Fitting a minibinder to a putative sterol carrier protein

A surface that exposes both greasy side chains and bare backbone poses two chemical problems: the first need nonpolar cover, while the second needs hydrogen-bond partners to replace water. The site considered here, on a putative sterol carrier protein from Bacillales, set hydrophobic helices beside a strand edge and a loop. The binder was a 74-residue minibinder. All structures and binding effects described here were computed, and none was measured.

Target sequence: MTKDYSVKEIFDKIEQALNENPKPIEGINAIYQYDLSGDDGGTYQLHLSGGEAKVYDDSPNQADCTLQMSVNDFKEMLMGNLSGTAAFMSGKLKVKGNIGLAMKLENLLRQYDVNQYI

Starting binder: SLTKEELREKLQEIMSKMSDKDALETFKAMVERRGMLEADPGQEIAPVPKEEVIGMILKYGSYDILEEVLSDLQ

Predicted structure:
Amino acid sequence: MTKDYSVKEIFDKIEQALNENPKPIEGINAIYQYDLSGDDGGTYQLHLSGGEAKVYDDSPNQADCTLQMSVNDFKEMLMGNLSGTAAFMSGKLKVKGNIGLAMKLENLLRQYDVNQYI
Amino acid sequence: SLTKEELREKLQEIMSKMSDKDALETFKAMVERRGMLEADPGQEIAPVPKEEVIGMILKYGSYDILEEVLSDLQ
Repeated sequence: MTKDYSVKEIFDKIEQALNENPKPIEGINAIYQYDLSGDDGGTYQLHLSGGEAKVYDDSPNQADCTLQMSVNDFKEMLMGNLSGTAAFMSGKLKVKGNIGLAMKLENLLRQYDVNQYI
Repeated sequence: SLTKEELREKLQEIMSKMSDKDALETFKAMVERRGMLEADPGQEIAPVPKEEVIGMILKYGSYDILEEVLSDLQ
């Protein structure tokens, strides 16, 4: 279950899922940053370029879009219990930078069943 | 005053006639005022179909959000 994995393990599986099925990300060139608060929190970057995804557990580049939320809410999103849209509209997710890119990420991730990787 | 459903109906009608760009800018202005978004100054916003923007507002917007958006468009 997603709640049983560390955030680092979750991001490793997200990276795997995106690279295993790169068709939805082929048109995206953007750097997303996640600032996750609470226990097991941290900063992670997801780099999408040329149909490839790479996750960093630091901030090697300036992000185009930063997503700020708690680790608990992040895990609830991945389990399908909380949509990114609902999180944003309820204040559980704060966005810095390009909101259009955040909405593109939400649409992209809906095409993946991340639960089968976690 | 209008009910929540009447607000939704008015917003749907007005926003369906807007361009994708104008709908997104309306949404962006509202969420910035409410502290939900800290946008980069002067950066072009990545395009989003207006139907997605309208859907977010109508499905998840509180009464106060719906009123605020309607006020911006009148």

At the start, binder helices 2 and 3 covered the target's Thr85, Ala86, Phe88, Met89 and Met103. The long loop between them hydrogen-bonded to the target's Val95, Gly97 and Asn98. Each trial was made from the best design so far and compared with it, and mutations were carried forward only when the variant ranked higher.

Trial 1. F27Y in helix 2 and Y60T in helix 3 together gave a poorer predicted binder. Tyr27 lay against the target's Phe88 and Met89, as phenylalanine had. Thr60 still touched target Thr85 and Met89 but lost Ala86 and the hydrogen bond to Ser83, and the bond from binder Glu52 to target Asn107 also disappeared. A hydroxyl among nonpolar groups at position 27 may have been costly, but the two effects could not be separated.

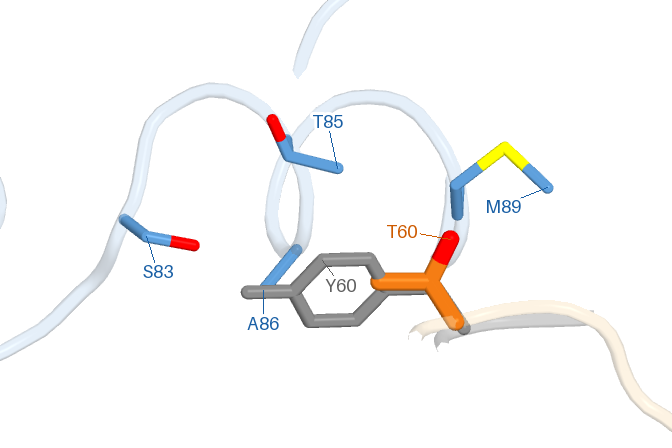
Y60T is shown with the old side chain in gray, the new one in orange, and target Ser83, Thr85, Ala86 and Met89 in blue. Here and below, any dashes link polar atoms that lie close in one sampled model; the description keeps to bonds found in a majority of the models.

Trial 2. Y60H alone left predicted affinity about the same. Histidine covered the target's Thr85, Ala86 and Met89 as tyrosine had, and hydrogen-bonded to Thr85 instead of Ser83. One polar ring apparently stood in for another, and the starting design was retained.

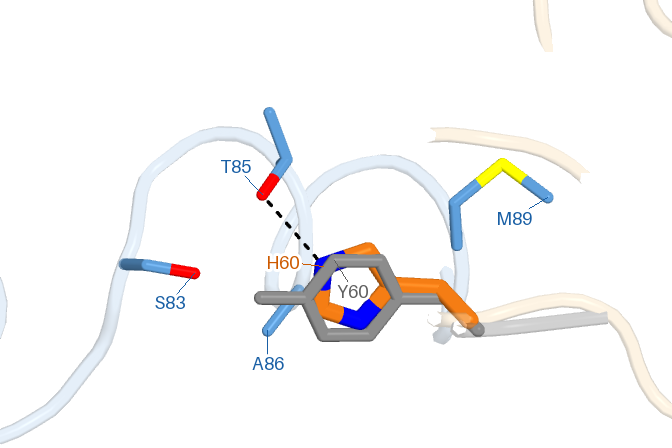
Y60H is shown beside target Ser83, Thr85, Ala86 and Met89.

Trial 3. With F27L, predicted affinity rose, and the mutation was kept. Phenylalanine had rested on the target's Phe88 and Met89, whereas leucine only grazed Ile99 and Met103. Meanwhile, binder Met56 gained contact with target Met89. Removing a rigid ring may have let neighboring side chains settle more comfortably.

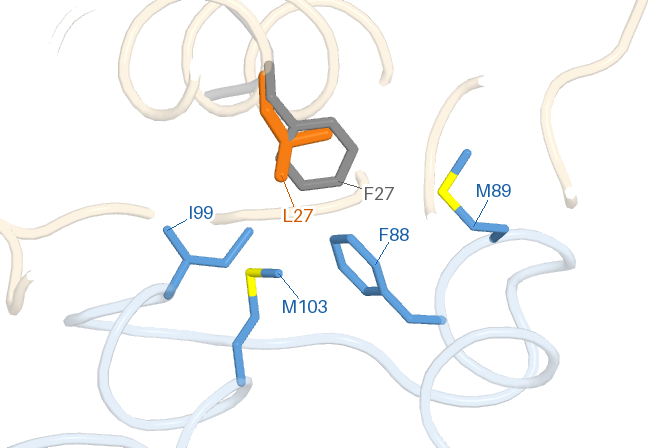
F27L is shown among target Phe88, Met89, Ile99 and Met103.

Trial 4. E38W, in the long loop, ranked far lower. Glu38 had paired its backbone with those of target Val95 and Gly97 while lying against Lys96. The variant could not be placed on the target with confidence, so its contacts were unknown. A bulky, neutral indole probably suited this spot beside a lysine less well than a flexible acid.

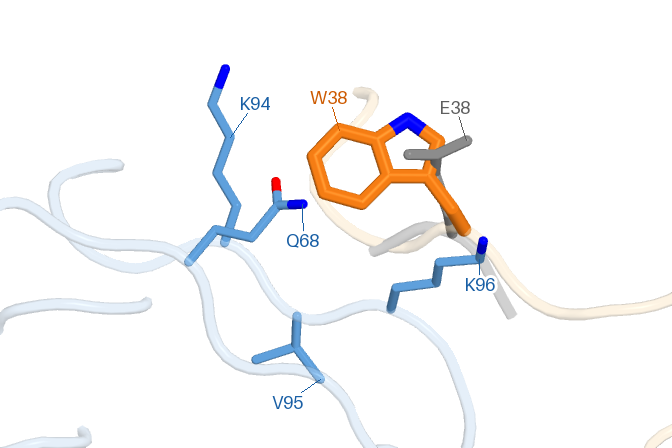
E38W is shown near target Gln68, Lys94, Val95 and Lys96.

Trial 5. L37P, one residue earlier, was strongly disfavored by the calculation. Leucine had nestled against the target's Val95 and Ile99, and no reliable complex emerged with proline. Because proline lacks an amide hydrogen and restricts the backbone, it may have disturbed the pairing on either side as well as removing hydrophobic contact.

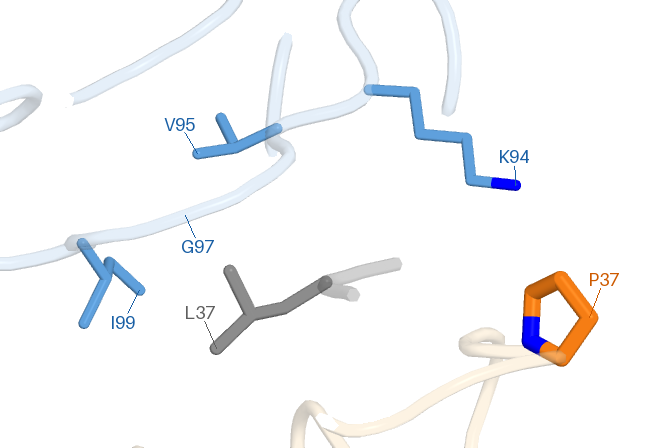
L37P is laid onto the earlier design's pose, with target Lys94, Val95, Gly97 and Ile99.

Trial 6. V31A, in helix 2, was superior by the score and was carried forward. Both valine and alanine touched the target's Phe88, so the contacts did not explain the gain. Alanine's greater preference for helices, or an easier fit against the ring, may have contributed.

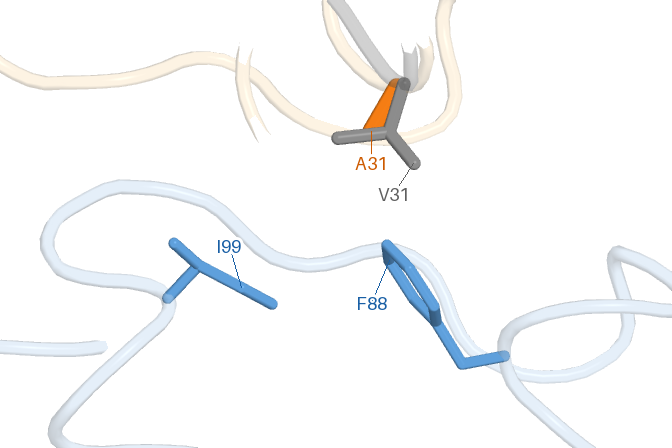
V31A is shown with target Phe88 and Ile99.

Trial 7. Y60L ranked level with the best design so far and was not adopted. Leucine preserved the contacts with target Thr85, Ala86 and Met89 but could not hydrogen-bond to Ser83. As in trial 2, that bond seemed dispensable, perhaps because water could satisfy the serine equally well.

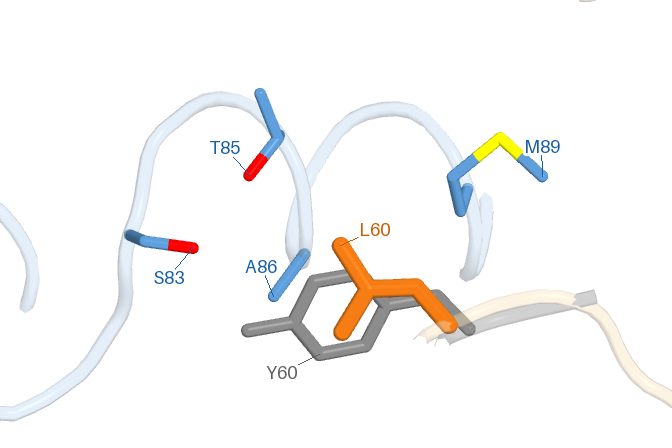
Y60L is shown against target Ser83, Thr85, Ala86 and Met89.

Trial 8. When L27R in helix 2 was combined with V53A in helix 3, predicted affinity fell steeply. Leu27 had been in slight contact with target Phe88 and Met103, and Val53 with Met103 alone. The variant's binding geometry was uncertain. A charge in nonpolar surroundings, a cavity within the binder, or both could have been responsible.

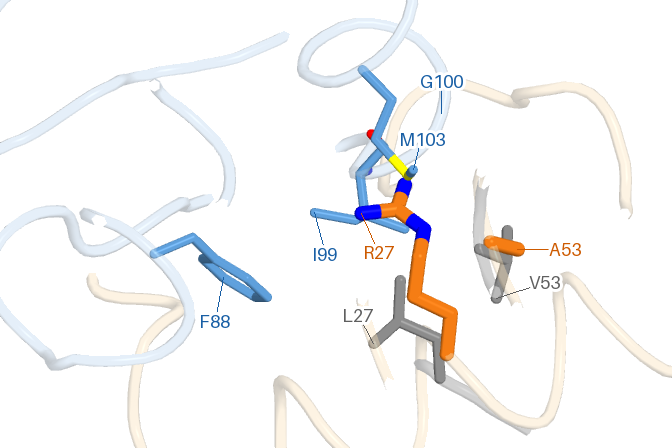
L27R and V53A are laid onto the earlier design's pose, with target Phe88, Ile99, Gly100 and Met103.

Trial 9. M30S, in helix 2, was inferior by the score. Methionine had leaned on the target's Met89, while serine made no consistent contact with the target. The short, polar side chain presumably left part of that hydrophobic surface uncovered.

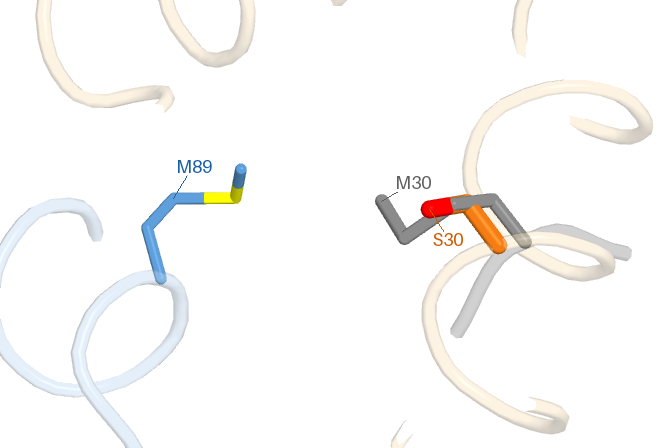
M30S is shown beside target Met89.

Trial 10. L24V, earlier in the same helix, made no appreciable difference to the ranking and was set aside. Either residue only brushed the target's Ile99, which suggested a peripheral position. Binder Ile45 gained firmer contact with target Ile99, without evident benefit.

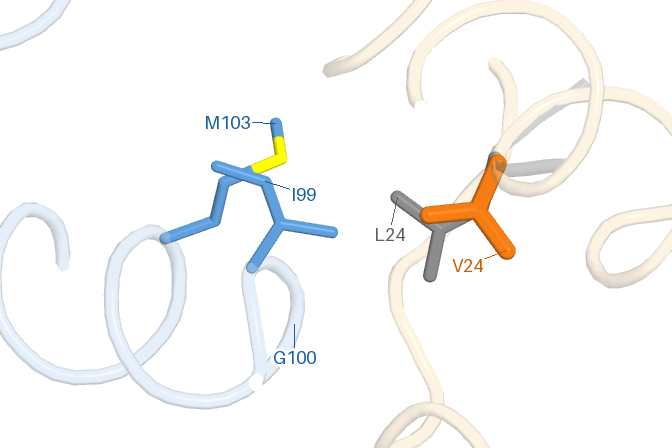
L24V is shown near target Ile99, Gly100 and Met103.

Trial 11. I45P, in the long loop, produced a better predicted binder and was kept. Like isoleucine, proline merely skimmed target Asn98, Ile99 and Gly100, and the backbone of binder Glu44 lost its hydrogen bond to Asn98. The contacts therefore offered no explanation. Proline may have held this stretch near its bound shape, reducing the cost of ordering the loop.

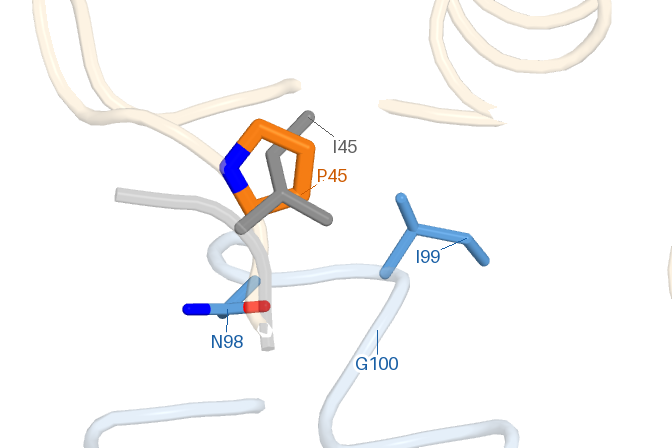
I45P is shown alongside target Asn98, Ile99 and Gly100.

Trial 12. G61Q, in the turn after helix 3, ranked much lower. Glutamine pressed against target Met89, which glycine had scarcely reached, but binder Ile65 lost its own contact with Met89, and binder Tyr60 lost its bond to target Ser83. Since that bond had seemed dispensable, a likelier cause was distortion of the turn, where glycine may have adopted backbone angles that strain other residues.

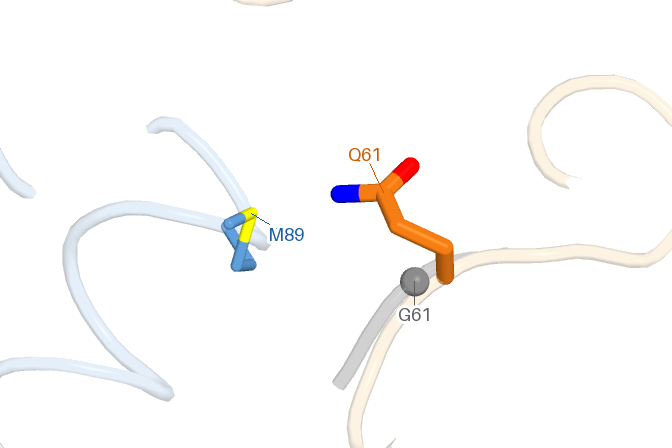
G61Q is shown next to target Met89.

Trial 13. M36Y in the long loop, together with Y60H, was favored by the calculation, and both were carried forward. Tyr36 retained methionine's contacts with target Phe88 and Met89 and its backbone bond to Val95, and extended to Ser90 and Gly91. His60 again bonded to target Thr85 in place of Ser83, and binder Lys28 came against target Ile99. Y60H had been neutral in an earlier background, so the broader cover from Tyr36 was the likelier source of the gain, although M36Y was not tested alone.

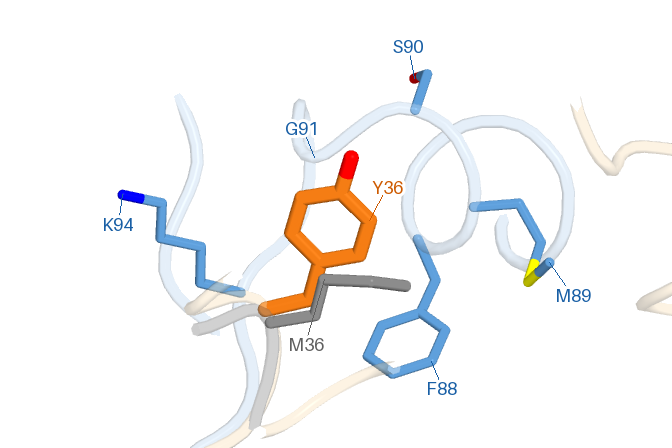
M36Y is shown with target Phe88, Met89, Ser90, Gly91 and Lys94.

Trial 14. With G35Q in the long loop and M56W in helix 3, predicted affinity fell. Position 35 remained at the fringe of target Lys94. Trp56 kept methionine's contacts with target Thr85, Phe88 and Met103 but exchanged Met89 for Glu106. Binder Leu27 gained contact with target Met103, while binder Glu52 and His60 lost their hydrogen bonds to target Asn107 and Thr85, respectively. The indole may have displaced helix 3, though losing the glycine could also have mattered.

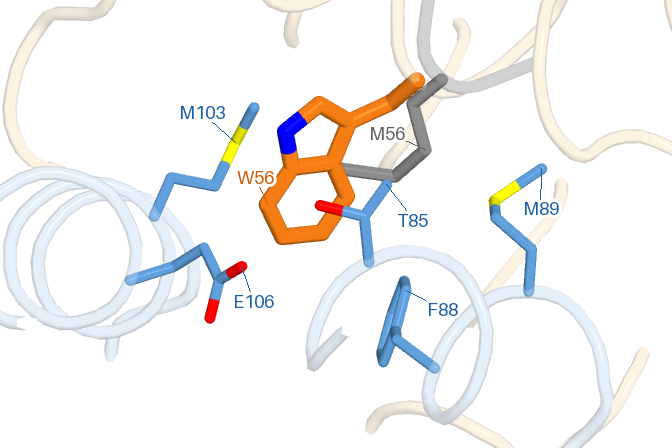
M56W is shown among target Thr85, Phe88, Met89, Met103 and Glu106.

Trial 15. L37Q in the long loop and I65V in helix 4 gave a far poorer predicted binder. Leu37 had covered target Val95 and Ile99, and Ile65 had met target Met89. No trustworthy arrangement was found for the variant. A polar amide at position 37 was a plausible cause, consistent with trial 5, but shortening Ile65 may have added to the loss.

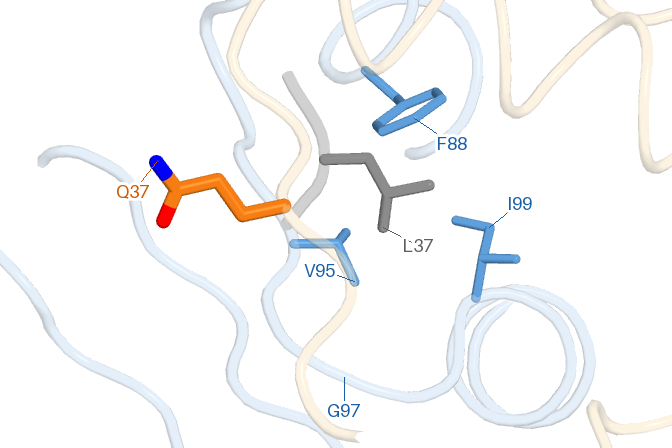
L37Q is laid onto the earlier design's pose, with target Phe88, Val95, Gly97 and Ile99.

Trial 16. After H60S, predicted affinity was essentially unchanged, and histidine stayed. Serine kept the hydrogen bond to target Thr85 and the contact with Met89 but gave up the packing against Thr85 and Ala86. Position 60 apparently needed little bulk, which cast some suspicion on F27Y in trial 1.

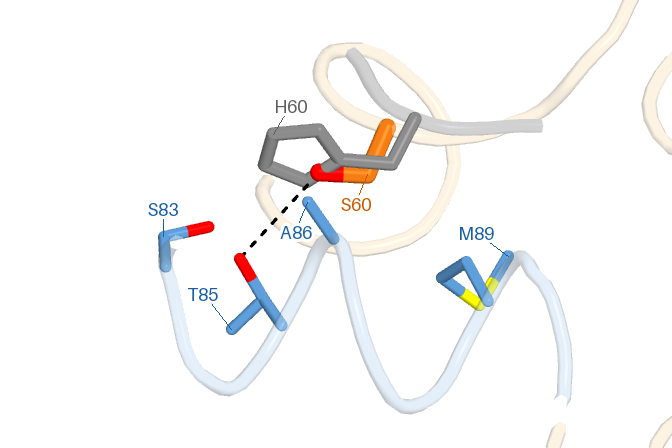
H60S is shown beside target Ser83, Thr85, Ala86 and Met89.

Trial 17. L37M and A39H, both in the long loop, were disfavored by the calculation. Met37 still touched target Ile99 but met Phe88 instead of Val95. Ala39 had lightly touched target Gly97, whereas histidine found no lasting partner. Binder Leu27 gained contact with target Phe88, and binder Glu52 lost its bond to target Asn107. Branched leucine may have fitted beside the strand better than methionine, but neither mutation was isolated.

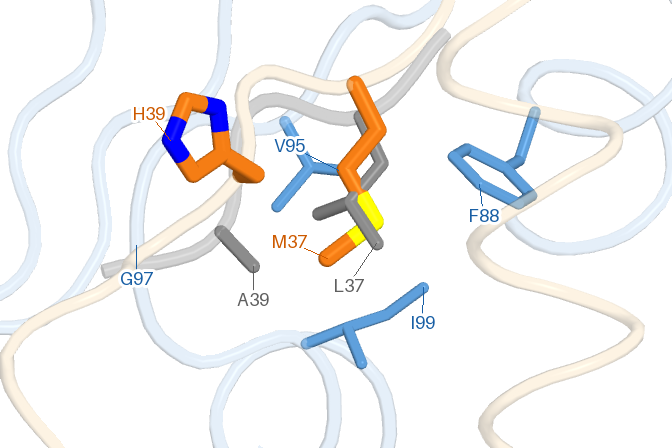
L37M and A39H are shown with target Phe88, Val95, Gly97 and Ile99.

The best design overall was that of trial 13, carrying F27L, V31A, M36Y, I45P and Y60H. It ranked far higher than the start, and its interface was predicted with confidence.

Final binder: SLTKEELREKLQEIMSKMSDKDALETLKAMAERRGYLEADPGQEPAPVPKEEVIGMILKHGSYDILEEVLSDLQ

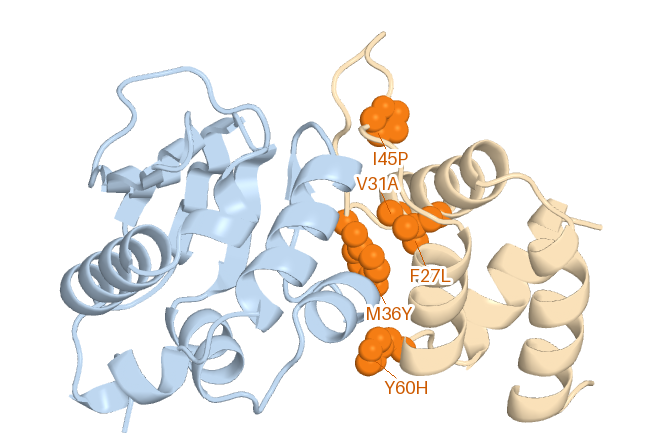
The final complex is shown with the target in pale blue, the binder in pale orange, and the side chains that differ from the start as orange spheres.

Against this target, the predictions favored well-fitted hydrophobic cover beside a loop paired to the target's backbone. Binder Met30, Ala31, Tyr36, Met56 and Ile65 surrounded the target's Phe88 and Met89, while binder Ala46 and Val48 covered the stretch from target Gly100 to Met103. The backbones of binder Tyr36 and Glu38 bonded to target Val95 and Gly97, and Leu37 between them rested on target Val95 and Ile99. The hydrogen bond from binder Glu52 to target Asn107 was missing in several lower-ranked variants, though its own worth was never tested.

The preferred side chains were leucine at binder positions 27 and 37, a long nonpolar chain at 30, a small one at 31, glutamate at 38, proline at 45 and glycine at 61, probably with an aromatic ring at 36 and flexible methionine at 56. Position 60 accepted tyrosine, histidine, leucine or serine. The predictions argued against serine at 30, proline at 37, tryptophan at 38 and glutamine at 61. Less certainly, because the mutations came in pairs, they also argued against polar or charged groups at 27 and 37 and against added bulk at 56.